Scientist: What is the target?

Colleague: EthR, a helix-turn-helix transcriptional regulator from Nocardiaceae. The site is mostly helical, with small and charged side chains and an adjoining loop. All structures here, and all verdicts on whether binding rises, falls or holds, are computed rather than measured.

Scientist: The target sequence is: MESAVRDGVDAGRSDKGELRRESILRALENLLETTTLHELNVRDISKAAGVTRSAFYFYFDNKAAAVSELSKAVDEEVAAASAIYSGGTDDPARQVGQMIGAVRDTWMRHPHLFRAMRDARSSDPGVDDLWNRGLEGFVEPVAAVIDSERESGRAPVGADSRMLALVLLESIARMGDRYWIGDQKAADVAAATQALCAVWMGSIYGRV

The starting binder, a nanobody numbered sequentially along its chain, is: EVQLVESGGGLVQAGGSLRLSCVASGINIKNDIMAWYRQPPGNERDWVATINRKIKLYADSVKGRFTVSRDNAKNTLYLQMNSLEPEDTATYYCWDAFHQIWGQGTLVTVSS

Computed backbone of the complex, before any changes:
Amino acid sequence: MESAVRDGVDAGRSDKGELRRESILRALENLLETTTLHELNVRDISKAAGVTRSAFYFYFDNKAAAVSELSKAVDEEVAAASAIYSGGTDDPARQVGQMIGAVRDTWMRHPHLFRAMRDARSSDPGVDDLWNRGLEGFVEPVAAVIDSERESGRAPVGADSRMLALVLLESIARMGDRYWIGDQKAADVAAATQALCAVWMGSIYGRV
Amino acid sequence: EVQLVESGGGLVQAGGSLRLSCVASGINIKNDIMAWYRQPPGNERDWVATINRKIKLYADSVKGRFTVSRDNAKNTLYLQMNSLEPEDTATYYCWDAFHQIWGQGTLVTVSS
């Protein structure tokens, strides 16, 4: 059980620990601009942060766990983008396009971090589990829109809405990892975006 | 009683500014994903801006002109609208993603 809530009067003690942890995360973020996660070791990160390797391991089990902590603000950005479709609309094609475009733009604003997050997931089952649970947090809002669209008659009855929502959300993340991490051609970035829009519209609303 | 109530709409000349407010009651909007949508007369509702904690996202049509913000102490969501254009004429709605509720809307009319 985590007692995450901090009392204001005890800020001095937690400030020292927080400053060390933040120093590690800032050093990691800077190193990731020029070096892949696979190439970094804890010694490099610790040296850049001005801490010992023992201090690193006090805060993080490994470098992948540190990347997962670093990514929390970007995760909030992805959450905000993903929620665009959850508001519903009379023009679902436009709203799906806005949502997918916002997610793509988030990926492309942080290409080094998203590459590191992909690498961290592949090397640490705990990080992969956290990622999967994070995606699952968007399933219910998307499923609720699909259900509402089915009830209104704008979308046909089809696959289970929760599983469809999960498949669709996974497709964005997978295509982001392949095409939106900053070293693909603009035409390929655009093609992936358009294909995702087509899959969302086709799978939710059916074909004409 | 759970509701979102928008205010601050009205008539404004092109190039002007307005600040919309969305006061929540019966719920706490702290840390909720909140958004502004707008419905131009005779058209579909369209996304304007979203806020999640410190993260703010904007539709391309309003980037650089509109700012979404939240005051947790007042349980209020804001939309600051600058450099208004006639195309911004719409009824503006606030929305809470977690509670899945909408406000009643506030009309903004931008004249030439």
């Amino acid at each position: 059980m985590e007692s995450a809530v901090r009392d204001g009067v005890d800020a001095g003690r937690s400030d020292k620990g927080e400053l060390r942890r933040e120093s590690i995360l800032r050093a990691l973020e800077n190193l990731l601009e020029t070096t892949t996660l696979h190439e970094l070791n804890v010694r490099d990160i610790s040296k850049a942060a001005g801490v010992t390797r023992s201090a690193f391991y006090f805060y993080f089990d490994n470098k992948a766990a540190a990347v997962s902590e670093l990514s929390k603000a970007v995760d909030e950005e992805v959450a905000a983008a993903s929620a665009i479709y959850s508001g519903g609309t009379d023009d679902p094609a436009r709203q799906v396009g806005q949502m997918i475009g916002a997610v793509r733009d988030t990926w492309m604003r942080h290409p080094h971090l998203f590459r590191a997050m992909r690498d961290a997931r592949s090397s640490d089952p705990g990080v992969d589990d956290l990622w999967n649970r994070g995606l699952e947090g968007f399933v219910e809002p998307v499923a609720a829109v699909i259900d509402s669209e089915r009830e209104s008659g704008r979308a046909p009855v089809g696959a289970d809405s929760r599983m469809l929502a999960l498949v669709l959300l996974e497709s964005i993340a997978r295509m982001g990892d392949r095409y939106w991490i900053g070293d693909q051609k603009a035409a390929d970035v655009a093609a992936a975006t358009q294909a995702l829009c087509a899959v969302w519209m086709g799978s939710i609303y059916g074909r004409v | 009683e759970v509701q979102l109530v928008e205010s601050g709409g009205g008539l404004v000349q092109a190039g002007g500014s307005l600040r919309l407010s969305c006061v929540a009651s019966g719920i706490n909007i702290k840390n909720d994903i909140m958004a502004w949508y707008r419905q131009p007369p005779g058209n579909e509702r369209d996304w304007v801006a979203t806020i999640n904690r410190k993260i703010k996202l904007y539709a391309d049509s309003v980037k650089g002109r509109f700012t979404v913000s939240r005051d947790n102490a007042k349980n209020t969501l804001y939309l600051q609208m600058n450099s208004l254009e006639p195309e911004d004429t719409a009824t503006y709605y606030c929305w809470d993603a977690f509670h899945q509720i909408w406000g009643q809307g506030t009309l903004v009319t931008v004249s030439s």

How does it sit?

Colleague: In the model, its CDR1 and CDR2 loops cover the target helix from Glu76 to Ala83. CDR3 meets target Ser86 and Gly87, while the framework reaches Ile84, Asp90, Asp91, Arg94 and Gln98. Each design is compared with the parent, the best so far.

Scientist: Binder Arg53, in CDR2, forms a salt bridge with target Glu76. Would Arg53Lys be worth keeping?

Colleague: Yes, predicted binding improves, and this becomes the parent. Lysine keeps the salt bridge and packing, so the contacts don't explain the gain.

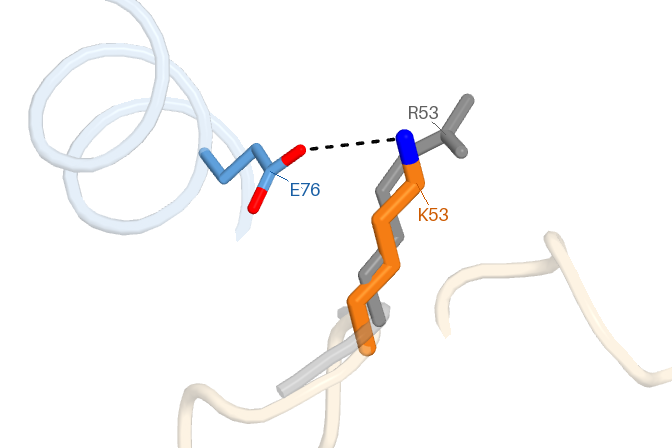
Arg53Lys beside Glu76, with the old side chain gray, the new one orange and target residues blue. Each close-up shows one of several predicted models, with close polar atoms joined by dashes; some don't hold up in repeat predictions, and the text doesn't count them.

Scientist: Leu57, also in CDR2, rests on target Ala80 and Ala81. Is Leu57Trp worse than the parent?

Colleague: Yes, it is predicted to be far worse, with no reliable binding pose. Alanines let a partner come very close to the helix, and the bulky indole probably prevents that.

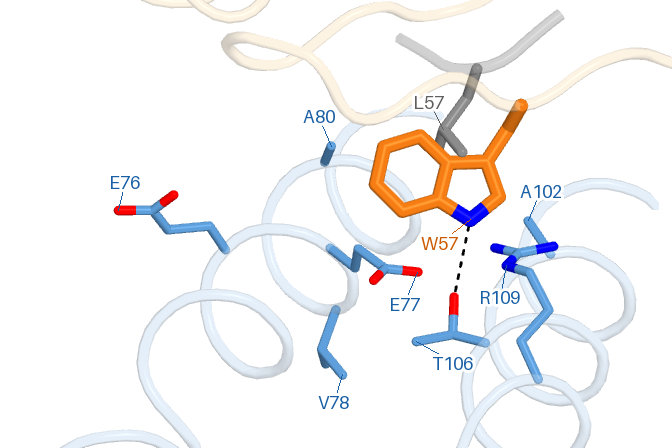
Leu57Trp with target Glu77, Ala80, Ala102 and Arg109.

Scientist: In CDR2, Asn52 hydrogen-bonds to the backbone of target Glu76 and touches Ala80, while Lys53 pairs with Glu76's charge. Tell me if Asn52Met/Lys53Asn compromises binding.

Colleague: It does, severely, in the prediction, and the pose becomes uncertain. Giving up both polar links may be too much, though their shares can't be separated.

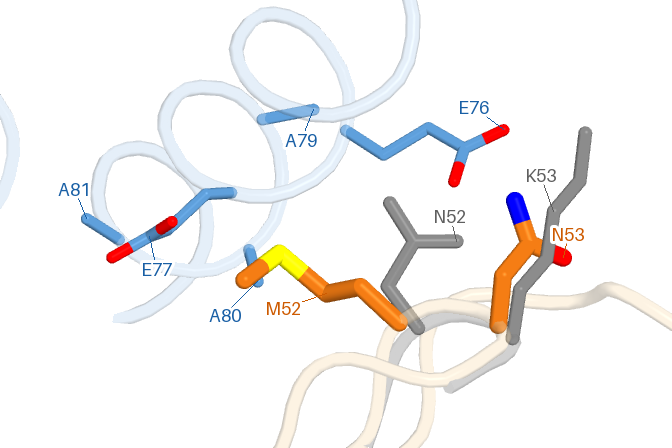
Asn52Met/Lys53Asn laid onto the parent's pose, near target Glu76, Ala79 and Ala80.

Scientist: Lys53His/Leu57Ile alters that salt bridge and the contact with target Ala80 and Ala81. Does it outperform the parent?

Colleague: No, it is expected to underperform badly, with no dependable placement. Histidine is shorter and mostly neutral, and isoleucine branches nearer the backbone. Either could be responsible.

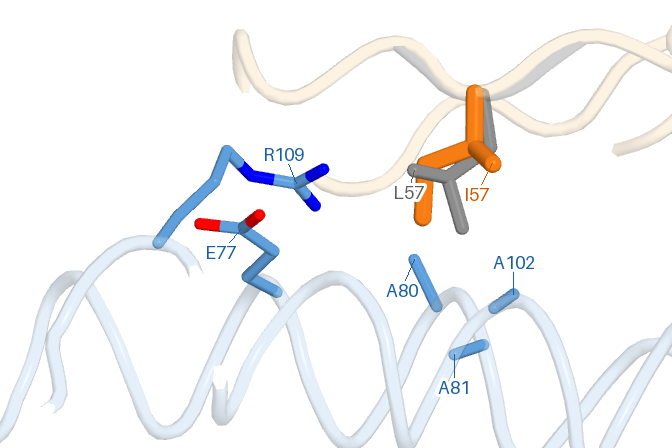
Leu57Ile laid onto the parent's pose, near target Ala80 and Ala81.

Scientist: Asn52Thr/Ala59Val replaces the hydrogen bond partner of target Glu76 and a CDR2 alanine that grazes Gln98. Harmful or helpful?

Colleague: Very harmful, apparently, as the model finds no convincing pose. Both new side chains branch close to the backbone and might crowd CDR2, but neither is tested alone.

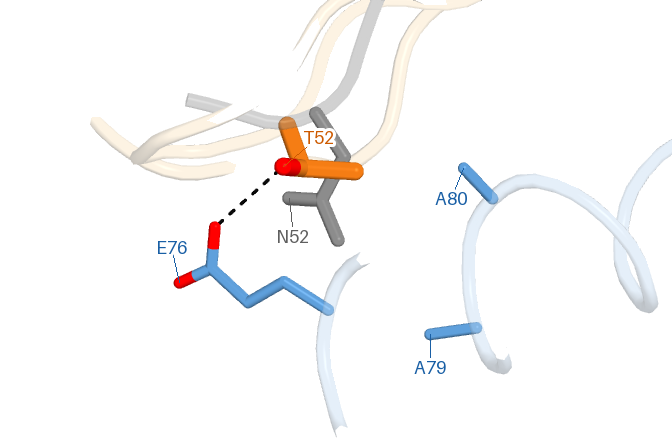
Asn52Thr near target Glu76, Ala79 and Ala80.

Scientist: Ile55, in CDR2, lies against target Glu76 and Glu77. Does Ile55Tyr push affinity up or down?

Colleague: Sharply down, by prediction, and the docking is unresolved. An aromatic ring may be too large there.

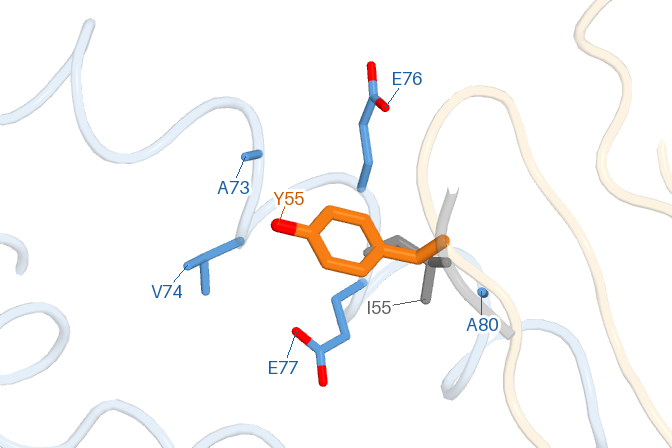
Ile55Tyr with target Ala73, Glu76 and Glu77.

Scientist: Gln100, in CDR3, just brushes target Pro141 and Ala144. Would Gln100Lys be worth adopting?

Colleague: Yes, computed binding improves, making this the parent. The lysine has no lasting contact with the target. Extra positive charge might suit an acidic surface, but that is conjecture.

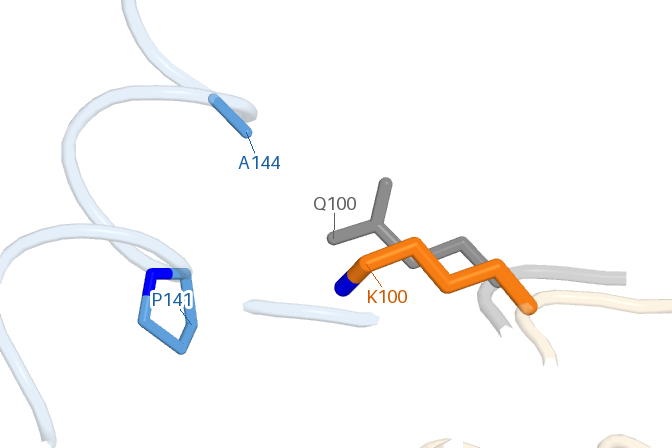
Gln100Lys near target Pro141 and Ala144.

Scientist: Back to Ile55, against target Glu76 and Glu77. Is Ile55Leu worse than the parent?

Colleague: Yes, far worse in the prediction, with no trustworthy pose. Leucine is the same size, so shape seems to matter, perhaps isoleucine's branch at the beta carbon.

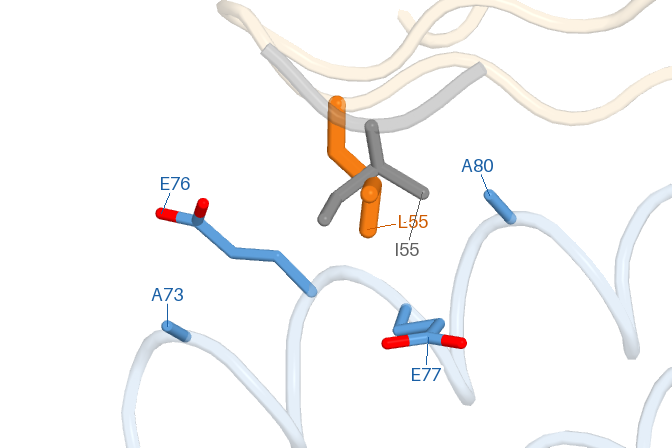
Ile55Leu with target Glu76, Glu77 and Ala80.

Scientist: Asn52 still bonds to the backbone of target Glu76. Tell me if Asn52Met alone compromises binding.

Colleague: Yes, predicted binding is weaker. Methionine lies against Glu76 and Ala80, but its flexible chain apparently doesn't make up for the lost hydrogen bond.

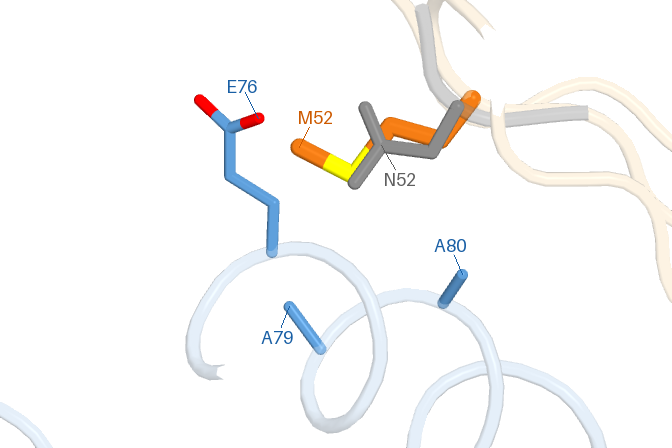
Asn52Met with target Glu76, Ala79 and Ala80.

Scientist: Ile33, in CDR1, covers target Ala79, Ala80 and Ala83, and Lys53 pairs with Glu76. Does Ile33Leu/Lys53His outperform the parent?

Colleague: No, it is predicted to fall far short, without a settled pose. Histidine at 53 is now in two poor designs, though always with another change, and leucine may fit the alanines less well.

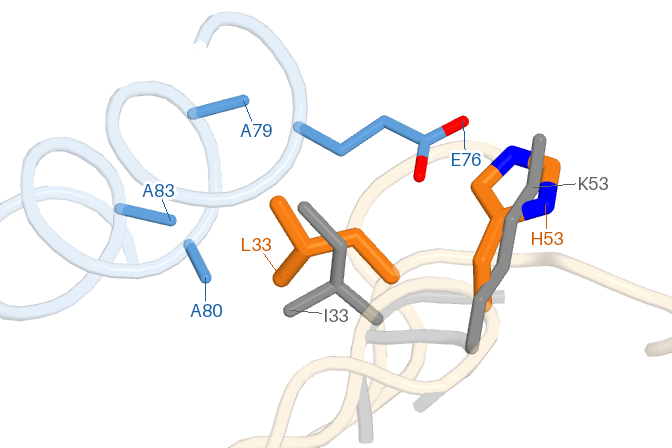
Ile33Leu/Lys53His with target Glu76, Ala79, Ala80 and Ala83.

Scientist: Ile33Val/Thr50Ser trims that isoleucine and a CDR2 threonine touching target Ala80. Harmful or helpful?

Colleague: Very harmful, the modelling suggests, and no clear pose emerges. Each change removes a methyl group, and together they may leave gaps that the target's alanines are too small to fill.

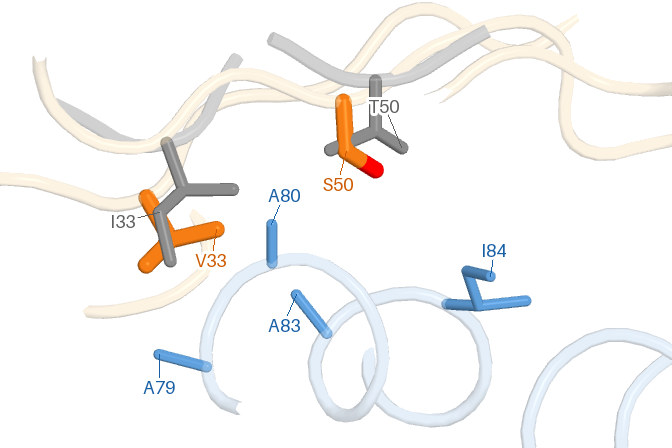
Ile33Val/Thr50Ser with target Ala79, Ala80, Ala83 and Ile84.

Scientist: I'd welcome your opinion on Ile33Arg, over the same three alanines. Up or down?

Colleague: Predicted affinity goes far down, and the placement is unreliable. A long, charged side chain probably suits this nonpolar patch poorly.

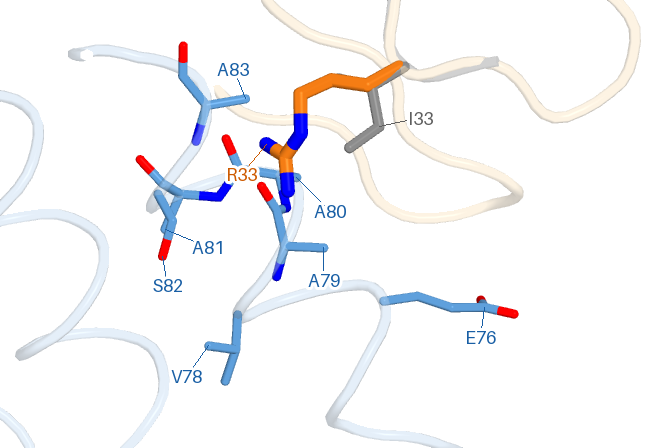
Ile33Arg laid onto the parent's pose, near target Ala79, Ala80 and Ala83.

Scientist: Would Asn52Ser, again replacing the bond to target Glu76's backbone, be worth keeping?

Colleague: Not especially. Predicted binding barely changes, so the parent stays. Serine simply touches Glu76. Binder Lys53 trades its salt bridge and packing for a hydrogen bond involving backbone, Lys54 gains contact with Glu76, and Ile33 leaves Ala83. The gains and losses may cancel.

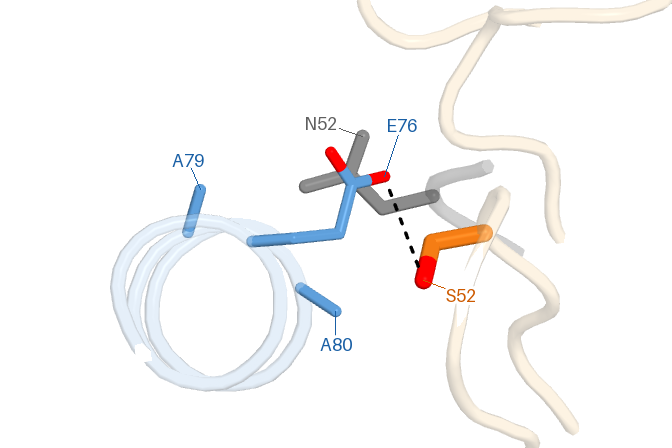
Asn52Ser with target Glu76, Ala79 and Ala80.

Scientist: Asn28Thr/Asn52Tyr changes that same asparagine and a CDR1 residue with no steady target contact. Is it worse than the parent?

Colleague: No, it is predicted to be better and becomes the parent. Tyr52 spreads across target Glu76, Ala79 and Ala80, while Thr28 stays out of contact. A rigid ring may repay the lost hydrogen bond better than methionine does, though neither change is isolated.

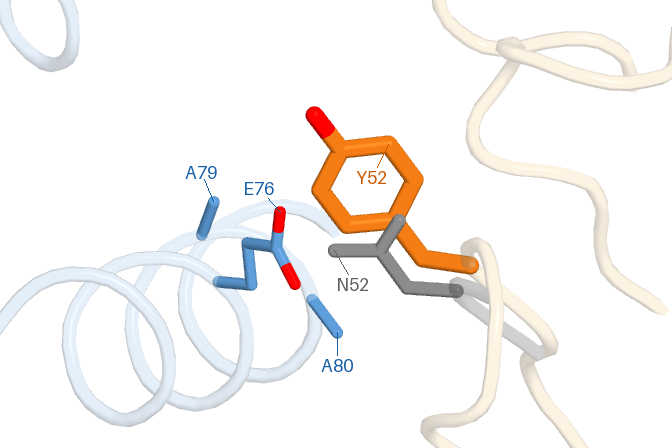
Asn52Tyr with target Glu76, Ala79 and Ala80.

Scientist: Ile55 lies on target Glu76 and Glu77, and Phe98, in CDR3, has no regular partner. Tell me if Ile55Thr/Phe98Asp compromises binding.

Colleague: It doesn't. Predicted binding strengthens, and both changes carry forward. Thr55 keeps the packing and hydrogen-bonds to Glu76, while Asp98 has no steady contact. Binder Trp95 gains a hydrogen bond to Ser86, but Lys53 loses its salt bridge, Tyr52 its contact with Ala80, and Tyr37 its contact with Gly87. Threonine plausibly fits by keeping the beta branch and adding a hydroxyl, but Asp98 may share the credit.

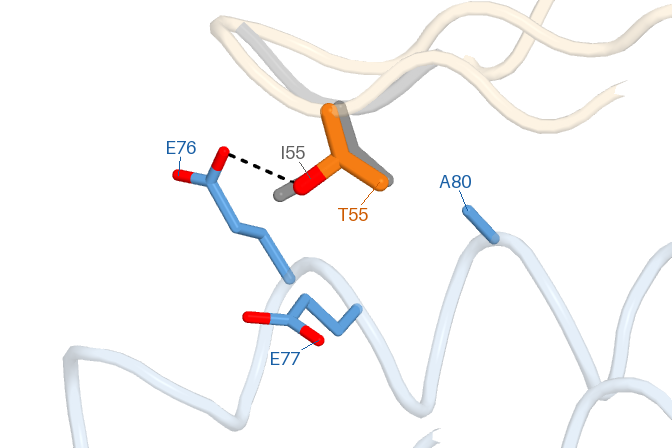
Ile55Thr with target Glu76, Glu77 and Ala80.

Scientist: Tyr52 now touches target Glu76 and Ala79, and Leu57 touches Ala80 and Ala81. Does Tyr52Asn/Leu57Lys outperform the parent?

Colleague: No, it is expected to do far worse, with no credible pose. Asparagine is tolerated in earlier parents, so I suspect the charge placed over the alanines, although losing the ring may contribute.

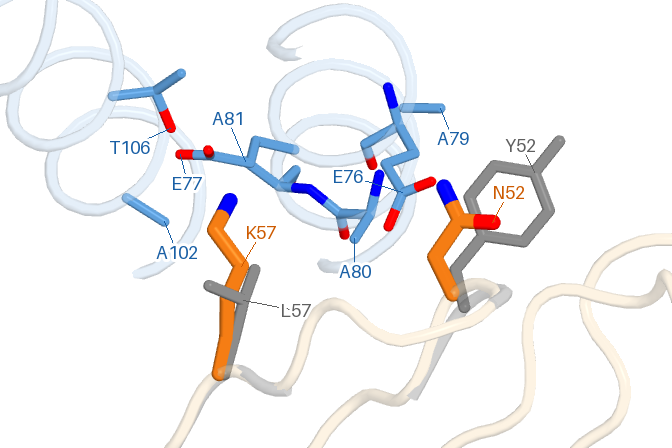
Tyr52Asn/Leu57Lys laid onto the parent's pose, near target Glu76, Ala79, Ala80 and Ala81.

Scientist: Ile33 sits on target Ala79 and Ala83. Is Ile33Gln harmful or helpful?

Colleague: Very harmful, according to the prediction. Glutamine retains only Ala79, binder Trp95 loses its hydrogen bond to Ser86, and binder Glu44 comes close to the like-charged Asp90. A polar amide probably covers the alanines poorly and lets the interface shift.

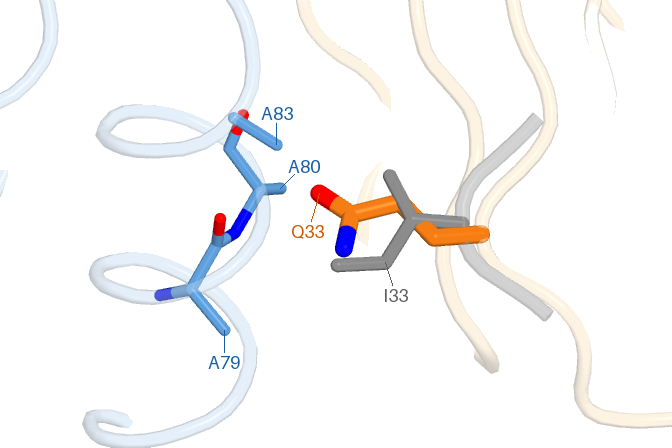
Ile33Gln with target Ala79, Ala80 and Ala83.

Scientist: Which design is best overall?

Colleague: The one carrying Asn28Thr/Asn52Tyr/Arg53Lys/Ile55Thr/Phe98Asp/Gln100Lys. It is predicted to bind far better than the start, with a confidently modelled interface.

Its sequence is: EVQLVESGGGLVQAGGSLRLSCVASGITIKNDIMAWYRQPPGNERDWVATIYKKTKLYADSVKGRFTVSRDNAKNTLYLQMNSLEPEDTATYYCWDADHKIWGQGTLVTVSS

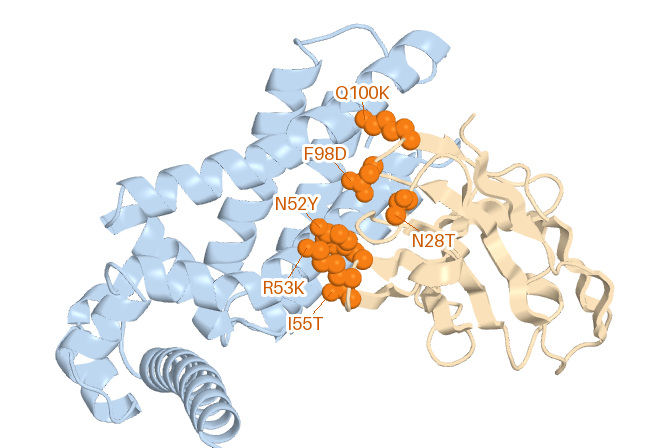
The whole final complex, target pale blue and binder pale orange, with side chains that differ from the start as orange spheres.

Scientist: So what does this target want from a binder?

Colleague: The predictions favor a close fit over its alanines, from binder Ile33, Thr50 and Leu57. Around target Glu76 and Glu77, they favor tyrosine at 52, lysine at 53 and a compact, beta-branched residue at 55. Threonine there and Tyr52 each arrive with a second change, and the salt bridge from 53 appears dispensable. Lysine at 100 is also favored, without a clear contact.

The rest of the modelled interface is never varied. Binder Tyr37 and Trp47 meet target Ile84, Asp46 pairs with Arg94 and bonds to Gln98, Arg45 makes a backbone hydrogen bond with Thr89, and Trp95 and Trp102 cover Gly87.

The predictions argue against arginine or glutamine at 33, tryptophan at 57, methionine at 52, and leucine or tyrosine at 55. Paired changes also cast doubt on histidine at 53, charge at 57 and shrinking 33 and 50 together. Against this helix, even a same-sized substitution can cost the predicted fit.